Q: How does a small binder hold a surface where acidic side chains crowd around a modest greasy patch? The greasy part wants close packing, while the acids want positive charge or hydrogen bonds. The target here is the acyl carrier protein from Streptomyces, and the binder is a nanobody.
Target sequence: MTSSAAPLTTTEGIQTWLRARVSHYVNIPVEQIRIDVRLTDYGMDSLAALTFSGEIEDEYGIEVPATMAWDHPTIVAISVLLRRRIDDAATAS
Starting nanobody sequence: QVQLVESGGGLVQAGGSLRLSCAASGFTSTTGIRYWYRQAPGKEREWVAAIRLSDGVAEYADSVKGRFTISRDNAKNTVYLQMNSLKPEDTAVYYCYVPRRGNYWGQGTQVTVSA

Here is the predicted structure of the unmutated complex.
């Protein structure tokens, strides 16, 4: 069992974590995962996409749409969404 | 004080049905994702189904799609796996899993499907 530290919420930290998770789901080495390539081009299917969205919610403590990977099809686009949701959560009471 | 408790396993003939439950305590009951995995003798654990607690959207492994249904009751912090049209290949220990902070697994419930 591996405990994880609180996630880095910088854009670079988010993108690094997202690359690692996409690498896992599509079984491609993380160093080959580009942030500007569509996840479906790596072969990500609907089960992996739903699971990915739930892992994001668990990791960052935010809500994201179930359609996240279709509406925001690259790691770059997802990271923009996540930064916005994290910022919104930090200013909500 | 985190706990996942599976129940509902048993012996059933091929073509039959079972409903598994996973009761959770020490987790939020309205957000996050819950998983069912299974492990057959001599095999690696494999992913069966997942459900998002916030909206109930679910996904399934191809091998169980159309036969298994995952659902949740957030008021009871419980998820279910309805297993229909069971095959001997479904014989396994079924685990509830929550990945957040510590990768929590239940102790599992045995499902045995006889020919």
């Amino acid at each position: 069992m591996t405990s994880s530290a609180a996630p880095l919420t910088t854009t670079e930290g988010i993108q690094t974590w997202l690359r690692a998770r996409v690498s896992h789901y599509v079984n491609i080495p993380v160093e080959q995962i580009r942030i500007d390539v569509r996840l479906t081009d790596y072969g990500m299917d609907s089960l992996a996409a739903l699971t990915f969205s739930g892992e994001i919610e668990d990791e960052y403590g935010i809500e994201v749409p179930a359609t996240m990977a279709w509406d925001h099809p690259t790691i770059v686009a997802i990271s923009v969404l996540l930064r916005r949701r994290i910022d919104d959560a930090a200013t909500a009471s | 004080q985190v706990q996942l408790v599976e129940s509902g396993g048993g012996l059933v003939q091929a073509g039959g049905s079972l409903r598994l439950s996973c009761a959770a305590s020490g987790f939020t009951s309205t957000t996050g994702i819950r998983y069912w995995y299974r492990q057959a003798p001599g095999k690696e654990r494999e992913w069966v189904a997942a459900i998002r607690l916030s909206d109930g959207v679910a996904e399934y492994a191809d091998s169980v799609k159309g036969r298994f249904t995952i659902s949740r009751d957030n008021a009871k912090n419980t998820v279910y796996l309805q297993m229909n049209s069971l095959k001997p290949e479904d014989t396994a220990v079924y685990y509830c899993y929550v990945p957040r902070r510590g990768n929590y697994w239940g102790q599992g419930t045995q499902v045995t499907v006889s020919a």

A: Numbering simply runs along each chain as shown. Every structure and every binding effect described here is computed, not measured, so whether any of these designs really binds is unknown. On the target, Leu47, Leu50 and Ala66 offer the grease, and Glu55, Glu57, Asp58, Glu59 and Glu63 supply the negative charge. In the starting model, binder Arg52 reaches both kinds of surface: it packs against Leu50 and Ala66, pairs with Glu57, and hydrogen-bonds to Ser53 and the backbone of Val64. Binder Ile33 and Tyr35 rest on Gly54 and Thr51, Val57 covers Leu50, Glu59 meets Ser46, Leu47 and Leu50, and Arg100 lies against Asp58.

Q: Trial 1 is R52H/R100K/G102L. It replaces the versatile Arg52 and the Arg100 that packs on Asp58, while Gly102 has no steady target contact. What happens?

A: It ranks about level with the parent sequence, which stays as it was. His52 still packs around Leu50 and Ala66 and hydrogen-bonds to Ser53 and Glu57. Lys100 only grazes the acidic residues, Leu102 finds nothing steady, and Tyr35 loses Thr51. Histidine's polar ring probably preserves part of arginine's role.

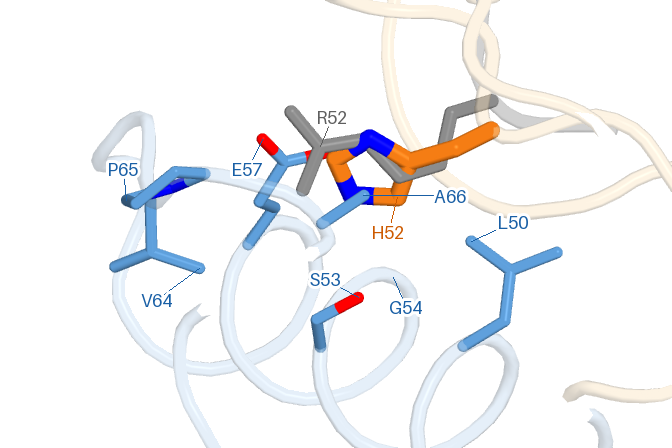
Close-up of R52H, with the old side chain in gray, the new one in orange and target residues including Leu50, Ser53 and Glu57 in blue. In every panel, a dashed line is a polar contact in that particular model; the text goes by what most predictions agree on, which may be fewer bonds.

Q: Trial 2 is R52Y alone, putting a neutral aromatic ring where Arg52 meets Glu57, Ser53 and Leu50. Does the ring suffice?

A: The change is predicted to bind worse, so the parent sequence is kept. The model finds no clear placement for the variant, so there are no new contacts to read. Losing the positive charge opposite Glu57 is a likely cause.

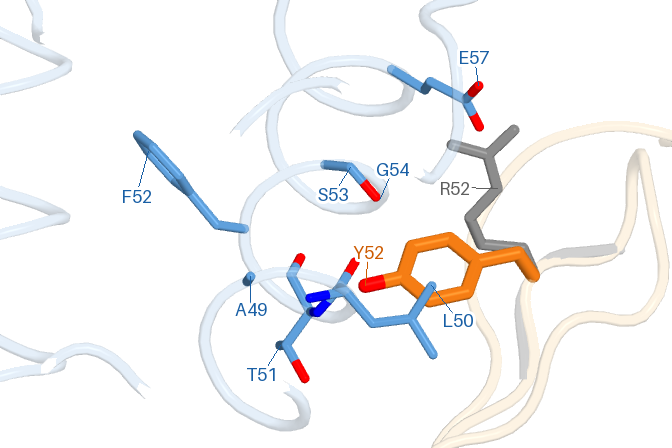
Close-up of R52Y laid onto the earlier design's pose, near target Leu50, Ser53 and Glu57.

Q: Trial 3 is T31S/I33H. Thr31 only brushes target Glu63, while Ile33 packs on Gly54. How does this polar pair fare?

A: It ranks lower, and the parent sequence is unchanged. Again the prediction gives no dependable pose. Histidine is more polar than isoleucine and may suit the contact with Gly54 less well, but the two changes cannot be separated.

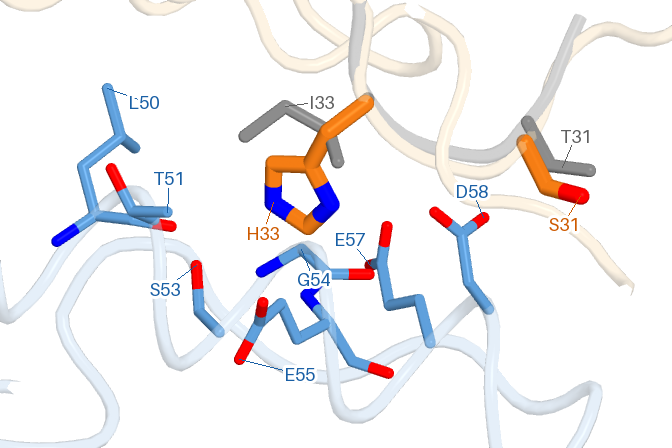
Close-up of T31S and I33H laid onto the earlier design's pose, near target Gly54, Glu57 and Asp58.

Q: Trial 4 is I33W/R52H/R100I. It enlarges the side chain over Gly54, brings back His52, and swaps the Arg100 beside Asp58 for a greasy residue. Is that a better balance?

A: It is expected to reduce affinity, and the parent sequence carries on. No trustworthy arrangement emerges for the three new residues. Removing positive charge near Asp58 may contribute, though the trial cannot say which change matters most.

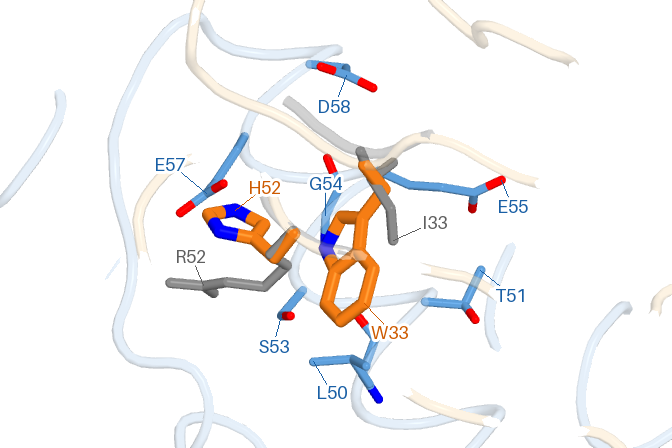
Close-up of I33W and R52H laid onto the earlier design's pose, near target Leu50, Gly54 and Glu57.

Q: Trial 5 is I33L/Y35F/R52M. Ile33 sits on Gly54, Tyr35 on Thr51, and Arg52 spans Leu50 to Glu57. Can a greasier set do the work?

A: The prediction is worse binding, so the parent sequence stays. The modelled interface is too uncertain to assign contacts. Methionine can offer grease to Leu50 but no charge to Glu57, which may be part of the loss.

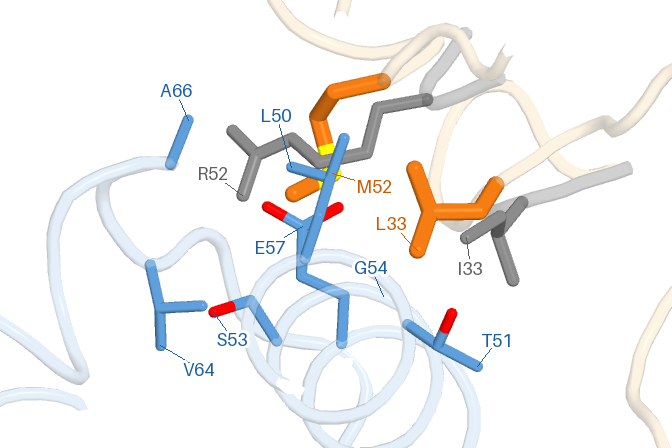
Close-up of I33L and R52M, near target Leu50, Gly54 and Glu57.

Q: Trial 6 is S54G/D55E/A58V. These residues touch the target only lightly: Ser54 at Glu57, Asp55 at Ala66 and Ala58 at Leu50. Is there room to adjust them?

A: Not in this combination, which ranks lower and leaves the parent sequence in place. The binding pose is unclear, and the slight starting contacts do not explain the drop.

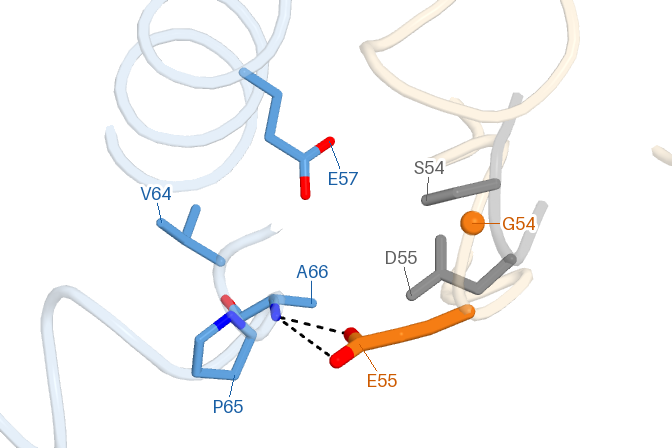
Close-up of S54G and D55E, near target Glu57, Val64 and Ala66.

Q: Trial 7 is T31V/Y35H. Thr31 just reaches Glu63, and Tyr35 packs on Thr51. What do a greasier residue and a smaller ring do?

A: Together they are expected to enhance affinity, and this pair becomes the new parent sequence. Val31 packs on Glu57 and Glu63, while His35 keeps Thr51. Nearby, the backbones of Gly32 and Ile33 hydrogen-bond to Glu57 and Asp58, and Arg34 forms a salt bridge with Asp58; binder Glu59 loses its hydrogen bond to Ser46. The added pairing with acids plausibly helps, but neither change can be credited alone.

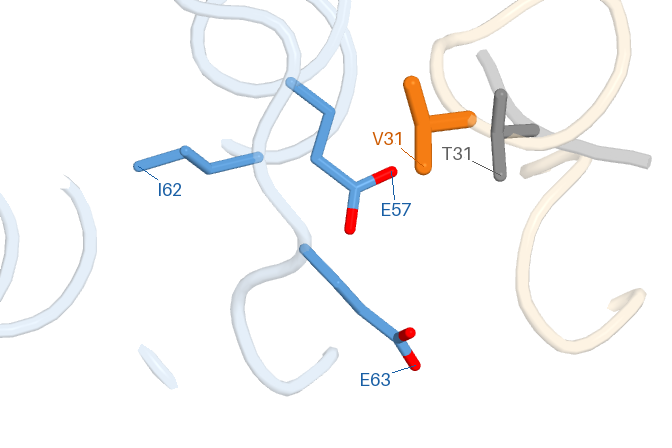
Close-up of T31V, near target Glu57, Ile62 and Glu63.

Q: Trial 8 is V31D, which tests that new Val31, now packed on Glu57 and Glu63. Would a charged residue do better?

A: It ranks lower than the parent sequence, which is retained. Asp31 keeps Glu57 but loses Glu63, even as binder Glu59 regains its hydrogen bond to Ser46. A negative charge beside two target glutamates probably repels them.

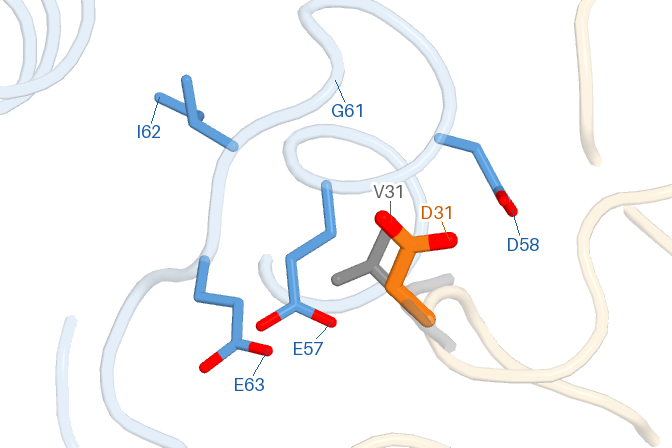
Close-up of V31D, near target Glu57, Asp58 and Glu63.

Q: Trial 9 is S29P/V57I/P99R. Ser29 has no steady contact, Val57 packs on Leu50 and Ala66, and Pro99 packs on Thr51. Does this mix help?

A: Yes, it is predicted to bind better and becomes the parent sequence. Pro29 still touches nothing steadily, Ile57 keeps Leu50, and Arg99 packs on Arg21 and Glu55. Arg101 gains hydrogen bonds with Glu59, Glu59 of the binder reaches Leu47, and Ser54 loses its bond to Glu57. Arg99 meets a favorable charge at Glu55 but a like one at Arg21, so its own share of the gain is unclear.

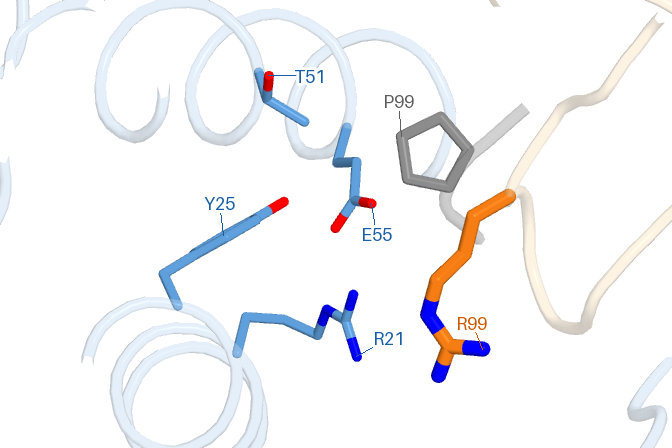
Close-up of P99R, near target Arg21, Thr51 and Glu55.

Q: Trial 10 is G32M/R99F/Y104W. Gly32 gives a backbone hydrogen bond to Glu57, Arg99 lies between Arg21 and Glu55, and Tyr104 has no steady contact. What do three bulky side chains bring?

A: A far lower rank, so the parent sequence remains. Met32's backbone bonds to Asp58 instead, Phe99 keeps Arg21 but not Glu55, and Trp104 adds no steady contact. Val31 lets go of both glutamates, and Ile33 loses its bond to Asp58, though binder Glu59 regains Ser46. Bulk at position 32 may disturb this loop, but the changes came together.

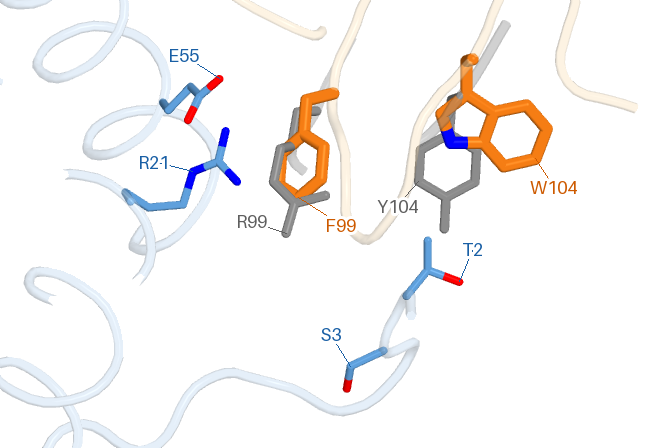
Close-up of R99F and Y104W, near target Arg21 and Glu55.

Q: Trial 11 is I57W. Ile57 packs on Leu50, so would a larger aromatic surface cover more?

A: It does cover more, yet it is predicted to bind far worse, and the parent sequence holds. Trp57 packs on Leu50, Ala66 and Trp70. These contacts alone do not explain the large loss.

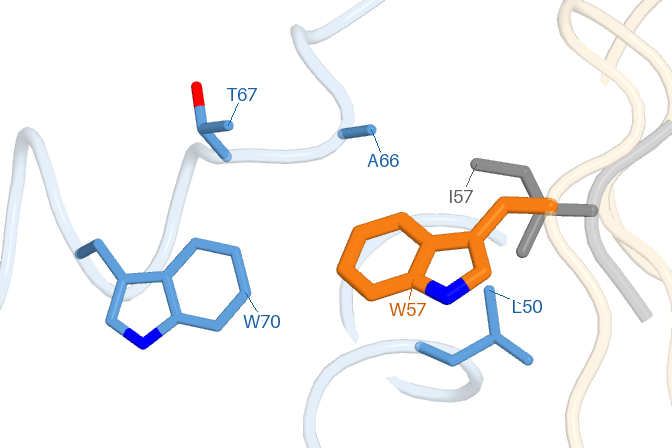
Close-up of I57W, near target Leu50, Ala66 and Trp70.

Q: Trial 12 is R52K/R101K. Arg52 has its full set of contacts, while Arg101 packs on Pro7 and hydrogen-bonds with Glu59 through both backbone and side chain. Is positive charge alone enough?

A: Apparently not for this pair: it ranks lower, and the parent sequence stays. Lys52 keeps the salt bridge with Glu57 and the bond to the backbone of Val64 but loses the one to Ser53. Lys101 only packs on Glu59, while Ser54 regains its bond to Glu57. Lysine offers fewer hydrogen bonds than arginine, a likely cost here.

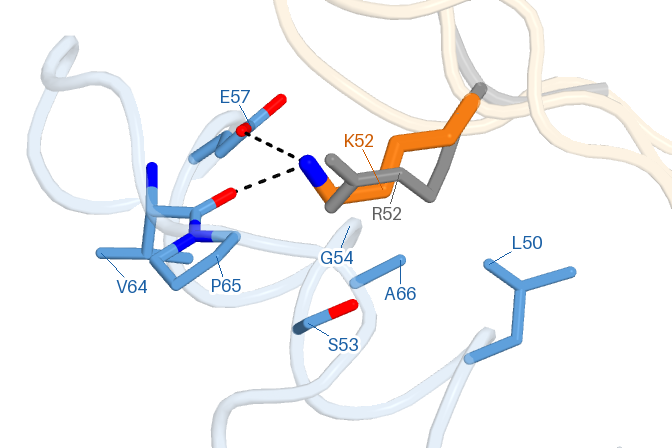
Close-up of R52K, near target Leu50, Ser53 and Glu57.

Q: Trial 13 is R52Y again, now in the improved background, where Arg52 still holds Leu50, Ser53 and Glu57. Does the new setting rescue it?

A: No, affinity is again expected to fall, and the parent sequence is kept. This time the binder adopts a different pose, with Tyr52 hydrogen-bonding to Trp17 and packing on Arg21 and Glu55. As before, the loss of charge facing Glu57 is a plausible reason.

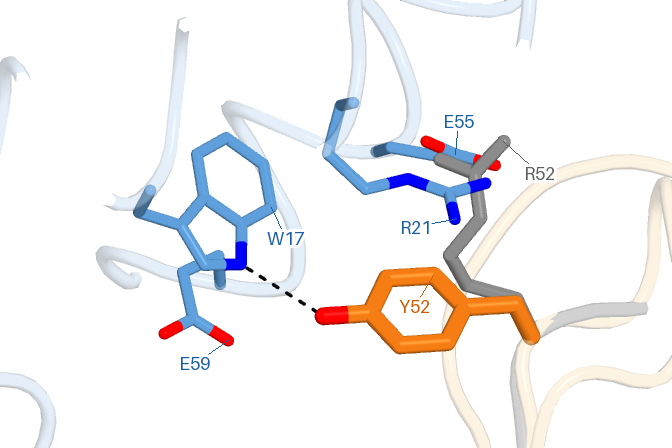
Close-up of R52Y with the old binder laid onto the new pose, near target Trp17, Arg21 and Glu55.

Q: Trial 14 is R99Y. Arg99 packs on Glu55 but also sits close to the like-charged Arg21. What does a neutral ring do there?

A: It ranks higher and becomes the parent sequence. Tyr99 packs on the same two residues. Arg100 gains a hydrogen bond to the backbone of Asp58 and Arg101 packs on Glu59, while Val31 loses Glu63. Relief from the charge clash with Arg21 probably helps.

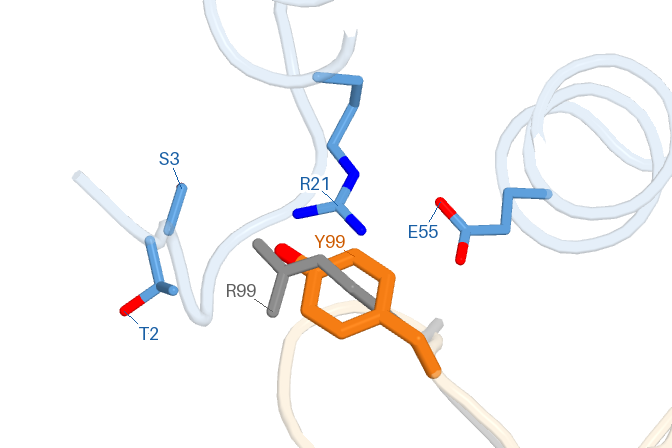
Close-up of R99Y, near target Arg21 and Glu55.

Q: Trial 15 is G32L/Y99P/R101E. Gly32 bonds to Glu57 through its backbone, Tyr99 packs on Arg21 and Glu55, and Arg101 packs on Ser4, Ala6 and Glu59, with a salt bridge to Glu59. What follows?

A: Much worse predicted binding, and no change of parent sequence. The pose shifts: Leu32 packs on Glu57 and Asp58, Pro99 keeps only Glu55, and Glu101 has no steady contact. Arg100 also loses its bond to Asp58. Reversing the charge opposite Glu59 likely hurts, though the effects cannot be divided.

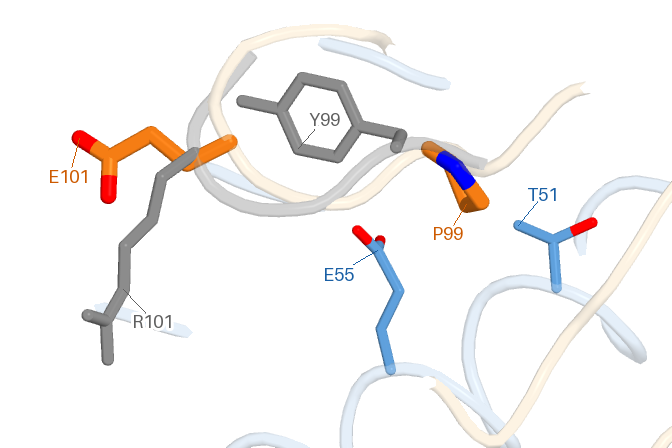
Close-up of Y99P and R101E with the old binder laid onto the new pose, near target Thr51 and Glu55.

Q: Trial 16 is S54E. Ser54 hydrogen-bonds to Glu57 and packs on Glu63. Can a longer acidic side chain take over?

A: The change ranks far lower, leaving the parent sequence as it is. No reliable pose appears. Placing another negative charge near Glu57 and Glu63 is the likely problem.

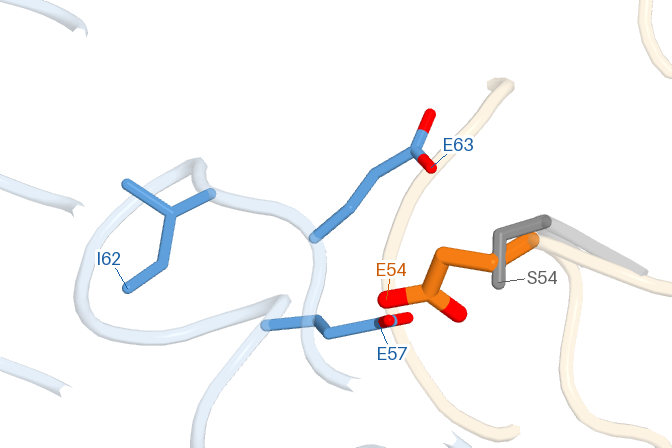
Close-up of S54E laid onto the earlier design's pose, near target Glu57 and Glu63.

Q: Trial 17 is R52M/R101M. It removes both arginines' charges, at Glu57 and at Glu59. Can flexible, greasy side chains compensate?

A: They are predicted to bind far worse, so the parent sequence stands. Met52 packs on Leu50 and Gly54 without arginine's polar contacts. Met101 keeps packing and a backbone hydrogen bond with Glu59, and Val31 regains Glu63. Losing two positive charges on an acidic surface fits the large drop.

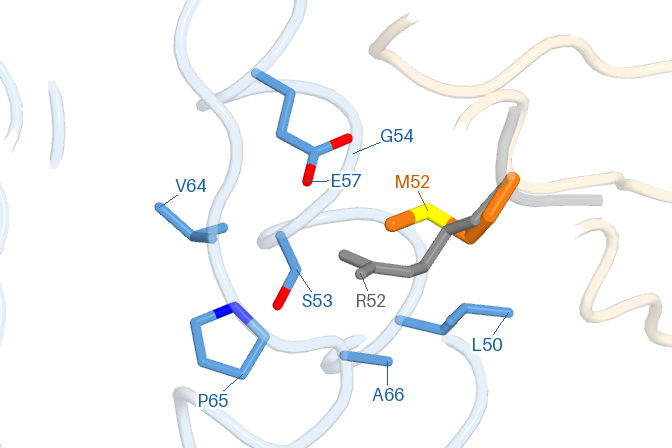
Close-up of R52M, near target Leu50, Ser53 and Glu57.

Q: Which design is best overall, and how does it differ from the start?

A: The design from trial 14 ranks best, far above the start. It carries S29P, T31V, Y35H, V57I and P99Y, the last reached by way of arginine.
Final nanobody sequence: QVQLVESGGGLVQAGGSLRLSCAASGFTPTVGIRHWYRQAPGKEREWVAAIRLSDGIAEYADSVKGRFTISRDNAKNTVYLQMNSLKPEDTAVYYCYVYRRGNYWGQGTQVTVSA

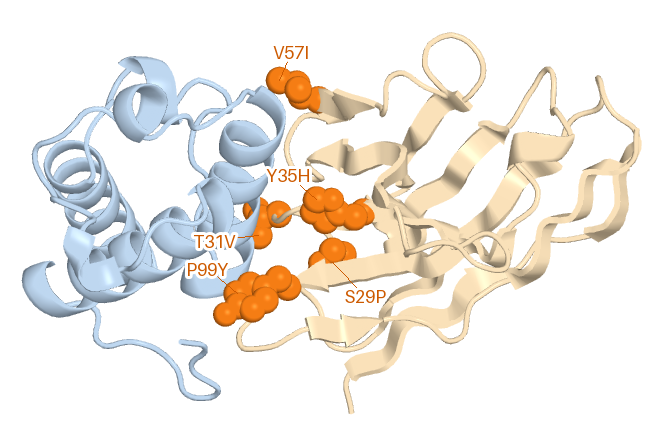
The whole final complex, with the target pale blue, the binder pale orange and the side chains that differ from the start shown as orange spheres.

Q: What, then, does this target want from a binder?

A: The predictions favor arginine at position 52, where one side chain serves Leu50, Ala66, Ser53, Glu57 and the backbone of Val64. Tyrosine ranks lower there in both backgrounds; lysine and methionine fall only in combinations, and histidine gives mixed results in company. Arginine also looks best at 101, facing Glu59, although every replacement there came with others. At 100, arginine suits Asp58, but the evidence is similarly shared.

Position 31 favors valine over aspartate, and 54 favors small, polar serine over glutamate: avoid extra negative charge near Glu57 and Glu63. Glycine at 32 and isoleucine at 33 are the cautious choices, since their replacements fail only in groups. Histidine at 35 keeps Thr51 covered, but its separate benefit is unproven. At 57, a mid-sized greasy residue suits Leu50, while tryptophan is strongly disfavored. At 99, neutral, aromatic tyrosine is preferred to arginine beside Arg21 and Glu55. Overall, the predictions favor well-placed positive charge against the acids, modest greasy side chains over Leu50, and no added bulk or negative charge where the fit is already close.